Target, a Ger(x)C family spore germination C-terminal domain-containing protein from Bacillaceae: MNTSAVFKGTKFKAVLNRDETRLLNELLNPKKTTLINVGKGKNQFYISAGNTKTDMKIVVPKNKKPYVDVHIKVKGFIEESKKSLYQDRELKEYEKKASIIMSSRTKKFLERLQELNVDPLGLELNYQAKYGVTKKVIDKWEEIYPKLELRVKSEVILKGTCTIY

Starting minibinder, 72 residues: MRVSKKTERLLVELAEEIAENGNDVALEAYKIANDLQFDGRSKDEIAEAVMRYLKEKSGSLYERFKRVLEAQ

The two are predicted to dock like this:
Amino acid sequence: MNTSAVFKGTKFKAVLNRDETRLLNELLNPKKTTLINVGKGKNQFYISAGNTKTDMKIVVPKNKKPYVDVHIKVKGFIEESKKSLYQDRELKEYEKKASIIMSSRTKKFLERLQELNVDPLGLELNYQAKYGVTKKVIDKWEEIYPKLELRVKSEVILKGTCTIY
Amino acid sequence: MRVSKKTERLLVELAEEIAENGNDVALEAYKIANDLQFDGRSKDEIAEAVMRYLKEKSGSLYERFKRVLEAQ
């Protein structure tokens, strides 16, 4: 399935495009192998990622704006490389670029979910686990979620090229 | 006018520059912003730090991004 529908309760809100659906699936299903496109034009490359870990921590400080810290760790290999061997310095450069691009894409996707007022990642459940499941907590979440500050950091670790195929 | 939207536009523009050109100055500027965000700095502080770094390291990026921040 190349697209997905998102709901708030029983109410249809939007169709996520192919790229958004892929990102949602990566965040929900960290053990599935996926192909990540990084960069543009002549700077474009692909990562085969097979083990993605995502941690999301909601913080509601007193008298300050609430935020969520999102940490994403991606381990993988460079795909479409003509090289059979990379120097550590070369891999570190690819890792840095991929990390920032992934952070930016994830942040924009989460902003889109906020704007639609949908929560397919289950951030409300994370909030309720900390504060309880009461009418007051549920109502407070509806106030917080559209205004939640999104702090996203990704760490990409590259092991080299994919030579098993 | 929301200062936080200007800072977010700056981060998007840095990420686009990195994706298109692999610019090392933009890469470091983004990292500076990201670290400051996780340190809990305000959006104003983050924007100031990024623009100061750009001004020191790349006048052309500084002027381009200054115009982005001034756009409506």
């Amino acid at each position: 399935m190349n697209t997905s529908a998102v709901f708030k309760g029983t109410k249809f809100k939007a169709v996520l495009n192919r790229d958004e659906t892929r990102l949602l699936n990566e965040l929900l299903n960290p053990k599935k192998t996926t192909l990540i496109n990084v960069g543009k034009g002549k700077n474009q490359f692909y990562i085969s990622a097979g083990n993605t870990k995502t941690d999301m921590k909601i913080v509601v400080p007193k008298n300050k704006k609430p935020y969520v810290d999102v940490h994403i760790k991606v381990k993988g290999f460079i795909e479409e490389s003509k090289k059979s061997l990379y120097q550590d310095r070369e891999l570190k450069e690819y890792e840095k670029k991929a990390s920032i691009i992934m952070s930016s894409r994830t942040k924009k996707f989460l902003e889109r979910l906020q704007e639609l007022n949908v929560d397919p990642l289950g951030l409300e459940l994370n909030y309720q686990a900390k504060y309880g499941v009461t009418k007051k907590v549920i109502d407070k979440w509806e106030e917080i979620y559209p205004k939640l500050e999104l702090r996203v950091k990704s760490e990409v670790i590259l092991k080299g090229t994919c030579t098993i195929y | 006018m929301r200062v936080s939207k200007k800072t977010e536009r700056l981060l998007v523009e840095l990420a686009e520059e990195i994706a298109e050109n692999g610019n090392d100055v933009a890469l470091e500027a983004y990292k500076i912003a990201n670290d400051l965000q996780f340190d809990g700095r305000s959006k104003d502080e983050i924007a100031e730090a990024v623009m100061r770094y750009l001004k020191e390291k790349s006048g052309s990026l500084y002027e381009r991004f200054k115009r982005v921040l001034e756009a409506q």

The site spans helical and strand surfaces of the target. On the helical side, hydrophobic I100 and I101 lie among the lysines K96, K97, K107 and K108. The strands supply D69, H71 and the stretch from E149 to K153, and a loop adds K40 and N43. The binder's first helix meets the loop and the helical surface, while its second runs from I100 across to the strands. All structures here are computational predictions, and every outcome is a calculated assessment of their interface rather than a measurement. Each variant is built on, and compared with, the best design so far, called the incumbent.

## Variant 1: I18F

I18, in the binder's first helix, rests against target K97 and I100. With phenylalanine in its place, the modelled interface deteriorates sharply, and the binder cannot be placed reliably. Both residues are hydrophobic, so the likely difficulty is fitting a large, rigid ring into this space.

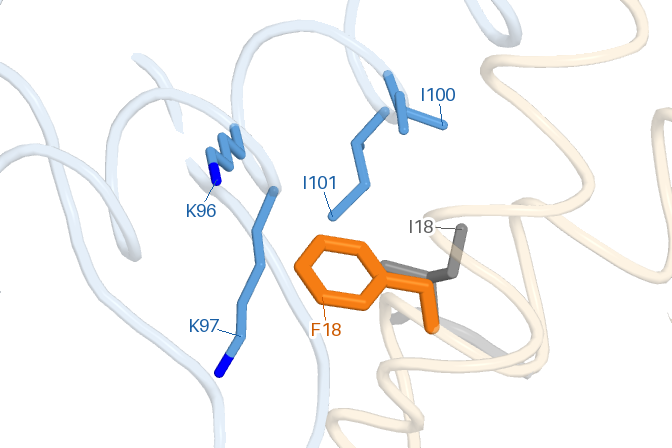
I18F overlaid on the earlier pose near target K96, K97, I100 and I101, with the old side chain gray, the new one orange and target residues blue. The close-ups each come from a single predicted structure, whose polar contacts are dashed; a bond that most other predictions lack is treated as absent in the text.

## Variant 2: E16M

The first helix's E16 forms a salt bridge with K40 in the target loop. Replacing it with methionine is predicted to weaken binding greatly. No dependable pose emerges, which suggests that a flexible side chain of similar length cannot stand in for the negative charge.

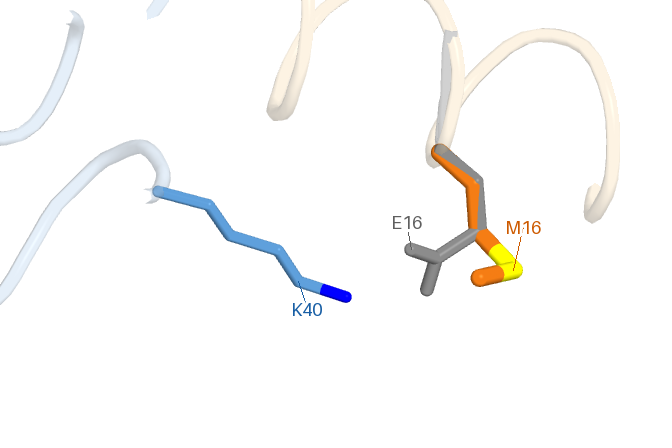
E16M overlaid on the earlier pose, beside target K40.

## Variant 3: Q37W

Q37, in the binder's second helix, hydrogen-bonds to target E149 and the backbone of L150. It also lies against target R151 and bonds to it through its own backbone. Tryptophan here is computed to be highly unfavorable, leaving the binder's position uncertain. The bulky indole probably cannot reproduce the hydrogen bonding of a slim amide that both donates and accepts.

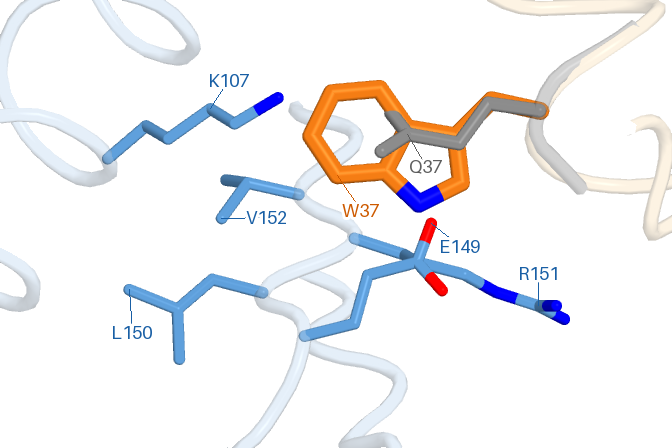
Q37W overlaid on the earlier pose, with target K107 and E149 to V152.

## Variant 4: K43S

K43, in the binder's third helix, pairs with target E149 but also sits near the like charge of target K107. When it becomes serine, the modelled interface deteriorates severely and no clear docking remains. Serine is short and neutral, and losing the salt bridge seems to outweigh any relief from repulsion.

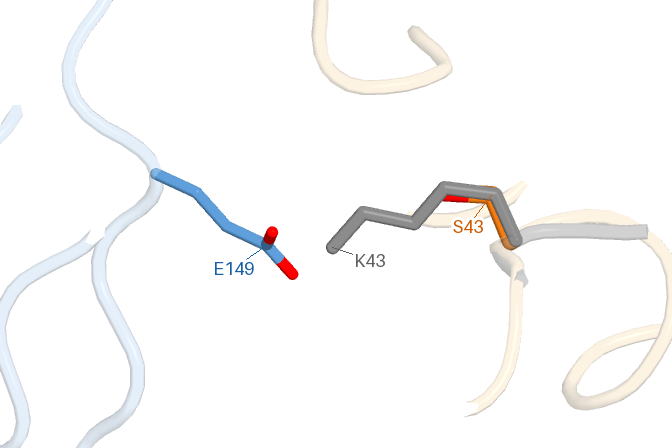
K43S overlaid on the earlier pose, beside target E149.

## Variant 5: E20F

E20, in the first helix, hydrogen-bonds through its backbone to target N43. Phenylalanine at this position is predicted to weaken binding substantially, and the complex becomes poorly defined. A backbone bond should be open to either residue, so that contact alone does not explain the result. The loss of an acid near target K40 may contribute.

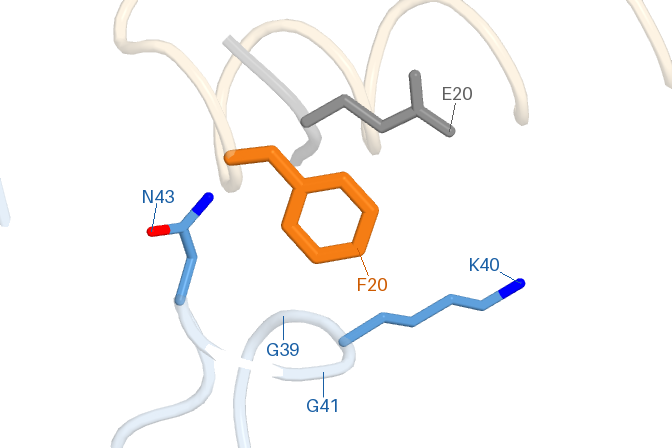
E20F with target G39, K40, G41 and N43.

## Variant 6: D44S and S60E

Neither D44, in the binder's third helix, nor S60, in its fourth, keeps any lasting contact with the target. With serine at 44 and glutamate at 60, the modelled interface improves, and this variant becomes the incumbent. The new residues do not engage the target either. An indirect effect on the binder's fold or charge distribution is possible, but neither replacement can be credited separately.

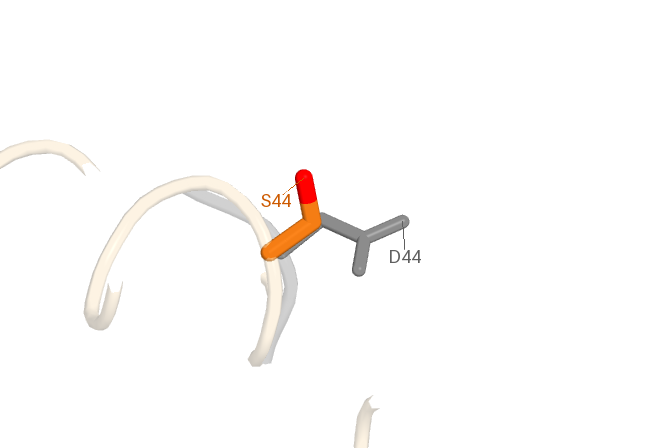
D44S, with no target residue near enough to be drawn.

## Variant 7: E16I

Binder E16 retains its salt bridge to target K40 in the new incumbent. Exchanging it for isoleucine is computed to be strongly unfavorable, with no trustworthy placement of the binder. A branched hydrophobe thus fares like the flexible methionine, supporting the inference that the charge matters.

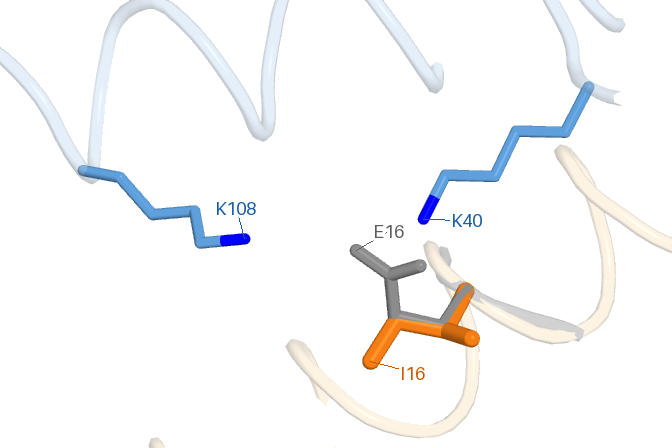
E16I overlaid on the earlier pose, with target K40 and K108.

## Variant 8: A15V and E20D

Both replacements fall in the first helix. A15 just grazes target S104, while E20 in this incumbent lies along target K40 and forms a salt bridge with it, besides its backbone bond to N43. The pair is predicted to weaken binding markedly.

V15 now presses against S104, and D20 keeps the N43 bond but loses K40. Nearby, binder I18 parts from target K97, and binder A19 from target I101. Valine may prop the helix away from the surface, or aspartate may be too short to reach the lysine; the two effects cannot be separated.

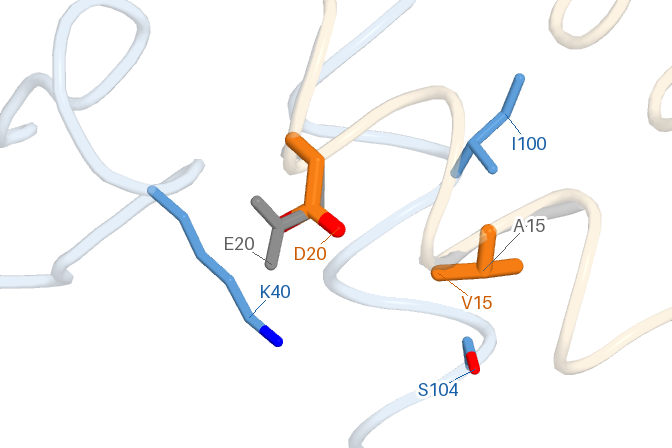
A15V and E20D with target K40, I100 and S104.

## Variant 9: L27D

L27, in the second helix, nestles against target K96, K97 and I100. The modelled interface deteriorates greatly when aspartate replaces it, and the binder has no settled position. Although the lysines might seem to invite an acid, leucine probably uses their hydrocarbon stems, together with I100, as a nonpolar patch. Burying a carboxylate there would be costly.

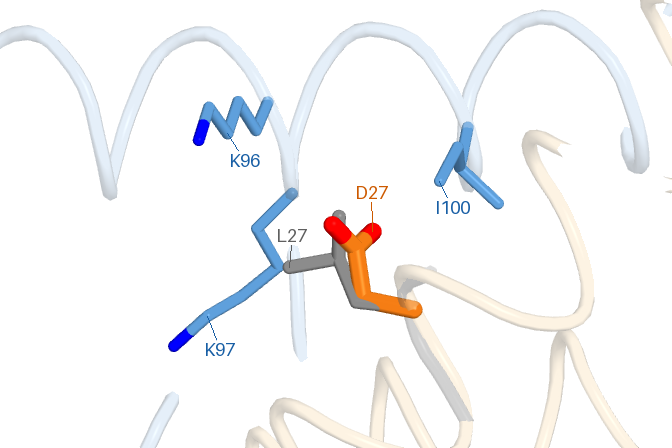
L27D overlaid on the earlier pose, with target K96, K97 and I100.

## Variant 10: V12F

V12, in the first helix, leans on target K108. Enlarging it to phenylalanine is predicted to strengthen binding, and V12F joins D44S and S60E in the incumbent. The partner is still K108. A plausible reason for the gain is that the flat ring covers more of the lysine's aliphatic chain than valine can.

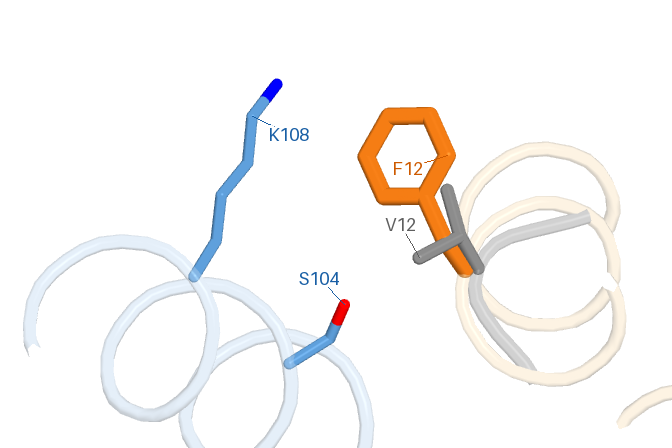
V12F with target S104 and K108.

## Variant 11: N21Q and L27W

N21, in the first helix, makes only glancing contact with target N43, while binder L27 occupies the patch of K96, K97 and I100. Enlarging both, to glutamine and tryptophan, is computed to be very unfavorable. The resulting pose is unreliable. Crowding by the indole is a reasonable guess, though a contribution from Q21 cannot be excluded.

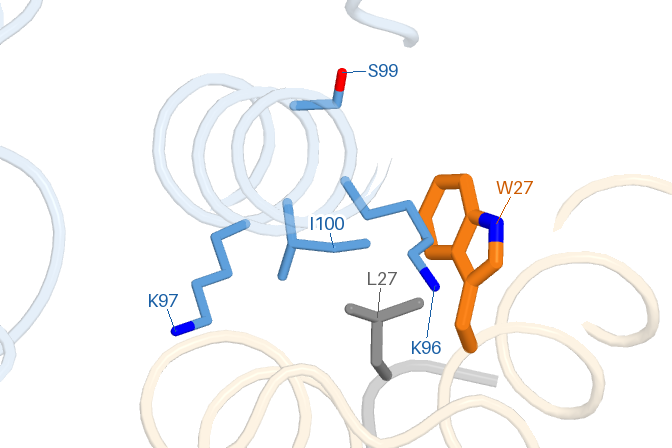
L27W with target K96, K97, S99 and I100.

## Variant 12: Q37K

In the current incumbent, binder Q37 hydrogen-bonds to target K107 and rests on R151. With lysine here, the modelled interface deteriorates drastically. The binder adopts a different pose, in which K37 hydrogen-bonds to target S48, lies against F77 and forms a salt bridge with E79. A positive charge is probably unwelcome between K107 and R151, and the new contacts do not make up for leaving the original arrangement.

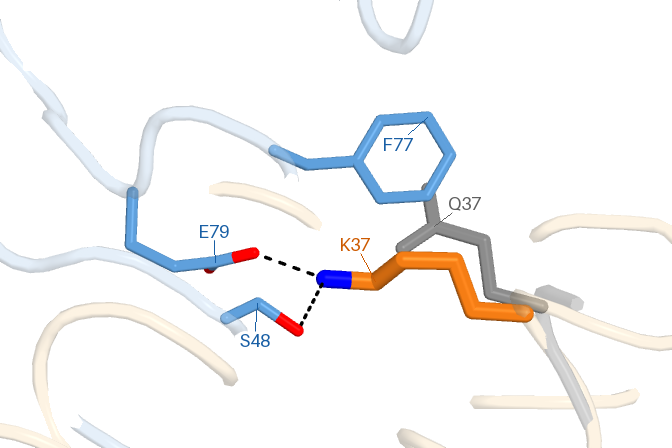
Q37K with target S48, F77 and E79, the old binder overlaid on the new pose.

## Variant 13: I18V

Binder I18 now touches target K97, I100 and I101. Trimming it by one carbon, to valine, is computed to be favorable, and the replacement is carried into the incumbent. V18 keeps K97 and I101 but gives up I100, so added contact is not the explanation. Taken with I18F, the result suggests a tight space where a smaller hydrophobe lets the helix seat more comfortably.

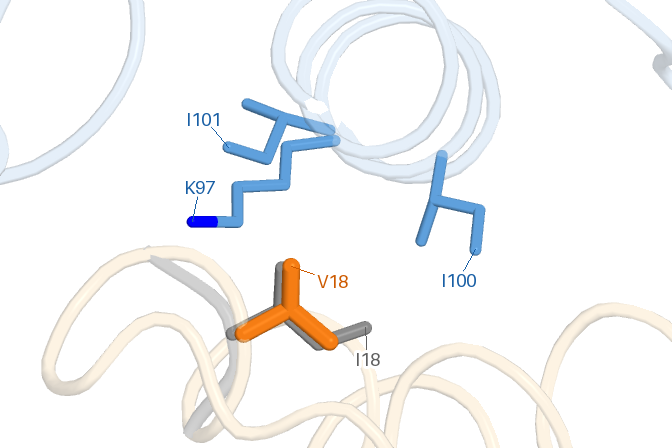
I18V with target K97, I100 and I101.

## Variant 14: E8A and N34Y

E8, in the first helix, forms a salt bridge with target K107 while lying near the like-charged E111. N34, in the second, hydrogen-bonds to the backbone of target V152. Alanine and tyrosine at these positions are predicted to weaken binding severely, and no convincing complex results. Alanine cannot form the bridge, and tyrosine is probably too long to mimic the amide, but their shares of the loss are unknown.

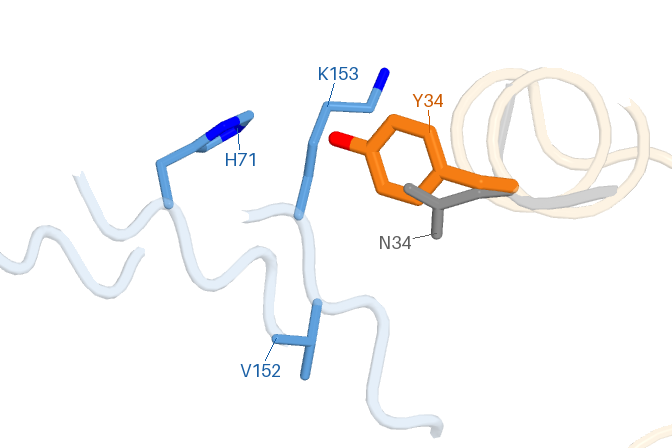
N34Y overlaid on the earlier pose, with target H71, V152 and K153.

## Variant 15: E20L and D24E

Binder E20 here shows only its backbone bond to target N43, and D24, in the second helix, brushes target K97. With leucine at 20 and glutamate at 24, the modelled interface deteriorates. L20 preserves the backbone bond and settles against target K40, while E24 comes close to target E93. Repulsion between these glutamates could be responsible, as could the removal of an acid near K40.

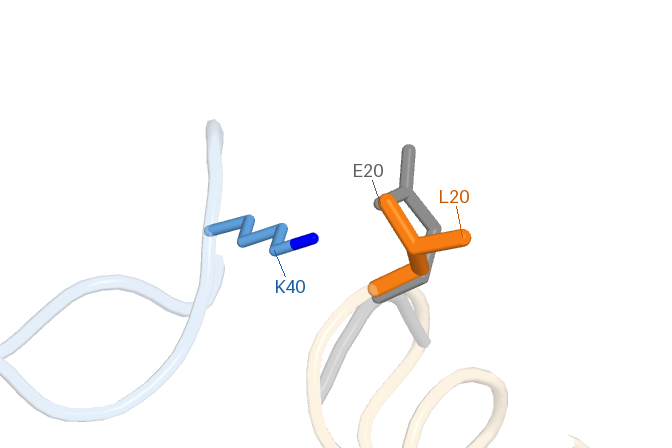
E20L beside target K40.

## Variant 16: F12N and G40A

Binder F12 covers target K108, and G40, in a binder loop, lightly touches target R151. Changing them to asparagine and alanine is computed to be strongly unfavorable and leaves the docking unresolved. Asparagine would give up the ring's nonpolar surface, and alanine may strain a turn suited to glycine. Either could account for the loss.

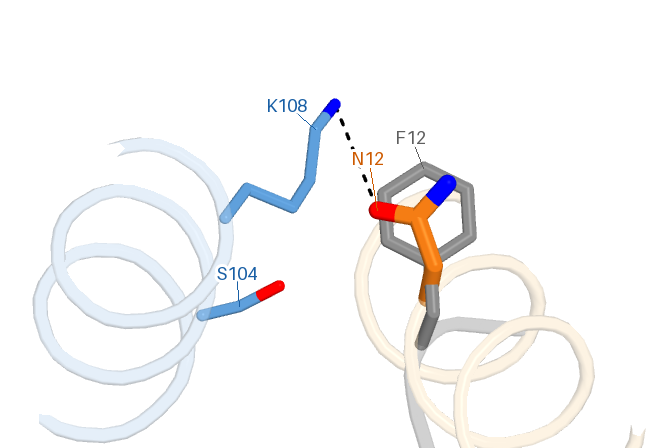
F12N with target S104 and K108.

## Variant 17: L11E and L27I

L11, in the first helix, scarcely reaches target K107, while binder L27 sits on K96, K97 and I100. Glutamate at 11 and isoleucine at 27 leave predicted binding essentially unchanged, and the incumbent stays.

E11 gains a salt bridge to K107, and I27 keeps K96 and I100 but loses K97. Elsewhere on the binder, V18 picks up target I100, Y30 loses target S104, and Q37 loses its hydrogen bonds to target K107 and E149. Gains and losses appear to cancel, so a new salt bridge is best judged alongside the changes around it.

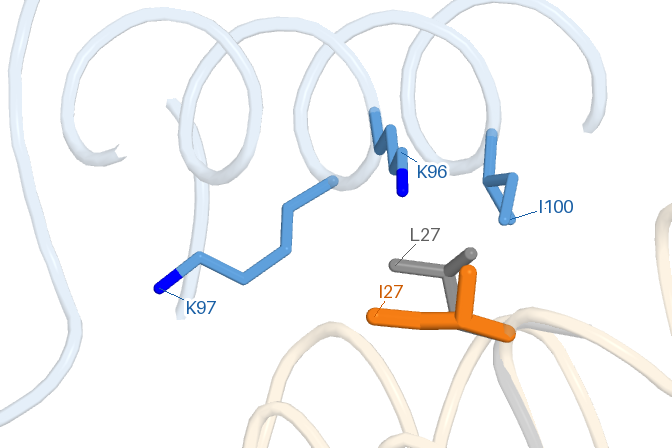
L27I with target K96, K97 and I100.

## Variant 18: Y30R

Y30, in the second helix, lies across target I100 and S104. Arginine in its place is predicted to weaken binding greatly, with no well-defined pose. The replacement probably both removes an aromatic cover from I100 and brings positive charge toward a surface already rich in lysine.

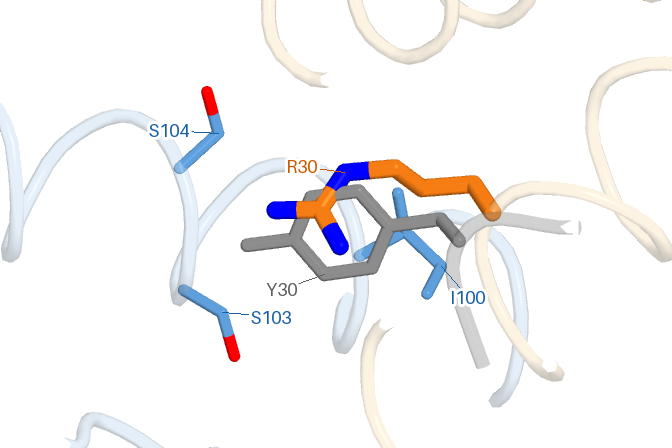
Y30R with target I100, S103 and S104.

## Variant 19: F38E

F38, in the second helix, fits against the target strands among D69, H71, R151, V152 and K153. On replacement with glutamate, the modelled interface deteriorates sharply, and the binder's placement becomes doubtful. Despite its basic residues, this patch seems to need a broad nonpolar face, and D69 may also repel the acid.

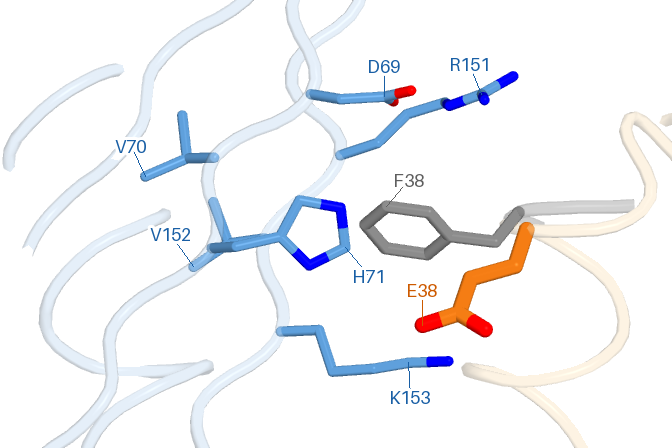
F38E overlaid on the earlier pose, with target D69 to H71 and R151 to K153.

## The final design and what the target favors

The best design overall is variant 13: MRVSKKTERLLFELAEEVAENGNDVALEAYKIANDLQFDGRSKSEIAEAVMRYLKEKSGELYERFKRVLEAQ

It carries V12F, I18V, D44S and S60E. Its interface is modelled with confidence and is computed to be far more favorable than that of the starting design.

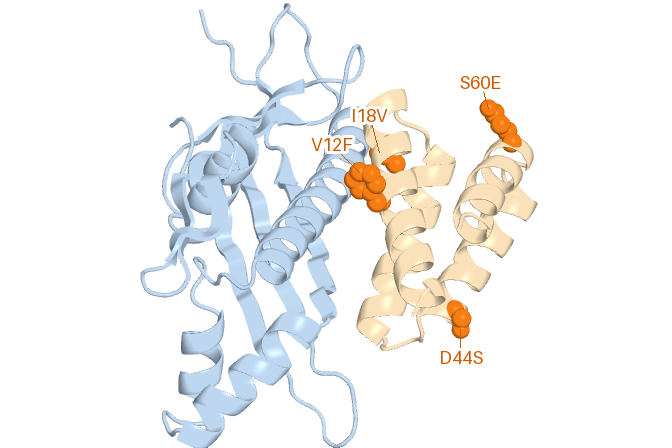
The final complex, with the target pale blue, the binder pale orange and the side chains changed by V12F, I18V, D44S and S60E as orange spheres.

Against the target's helical surface, the predictions favor nonpolar binder side chains of suitable size: an aromatic ring at 12 over K108, a compact valine at 18 against K97 and I101, a leucine-sized residue at 27, and tyrosine at 30 over I100. Against the strands, they favor keeping the binder's F38 and the amide of Q37. They also favor retaining specific charges, with binder E16 opposite target K40, binder E20 near the same loop, and binder K43 opposite target E149. Binder E8 and N34 appear worth keeping, and D44S and S60E worth including, though each pair is tested only together.

The predictions disfavor bulky rings at binder positions 18, 20 and 37, and possibly 27, as well as positive charge at 30 or 37 and acids at 27 or 38. Rich as this site is in lysine, the modelled interface rewards acids only in particular places, and elsewhere prefers a well-fitted hydrophobic side chain lying along the lysine's stem.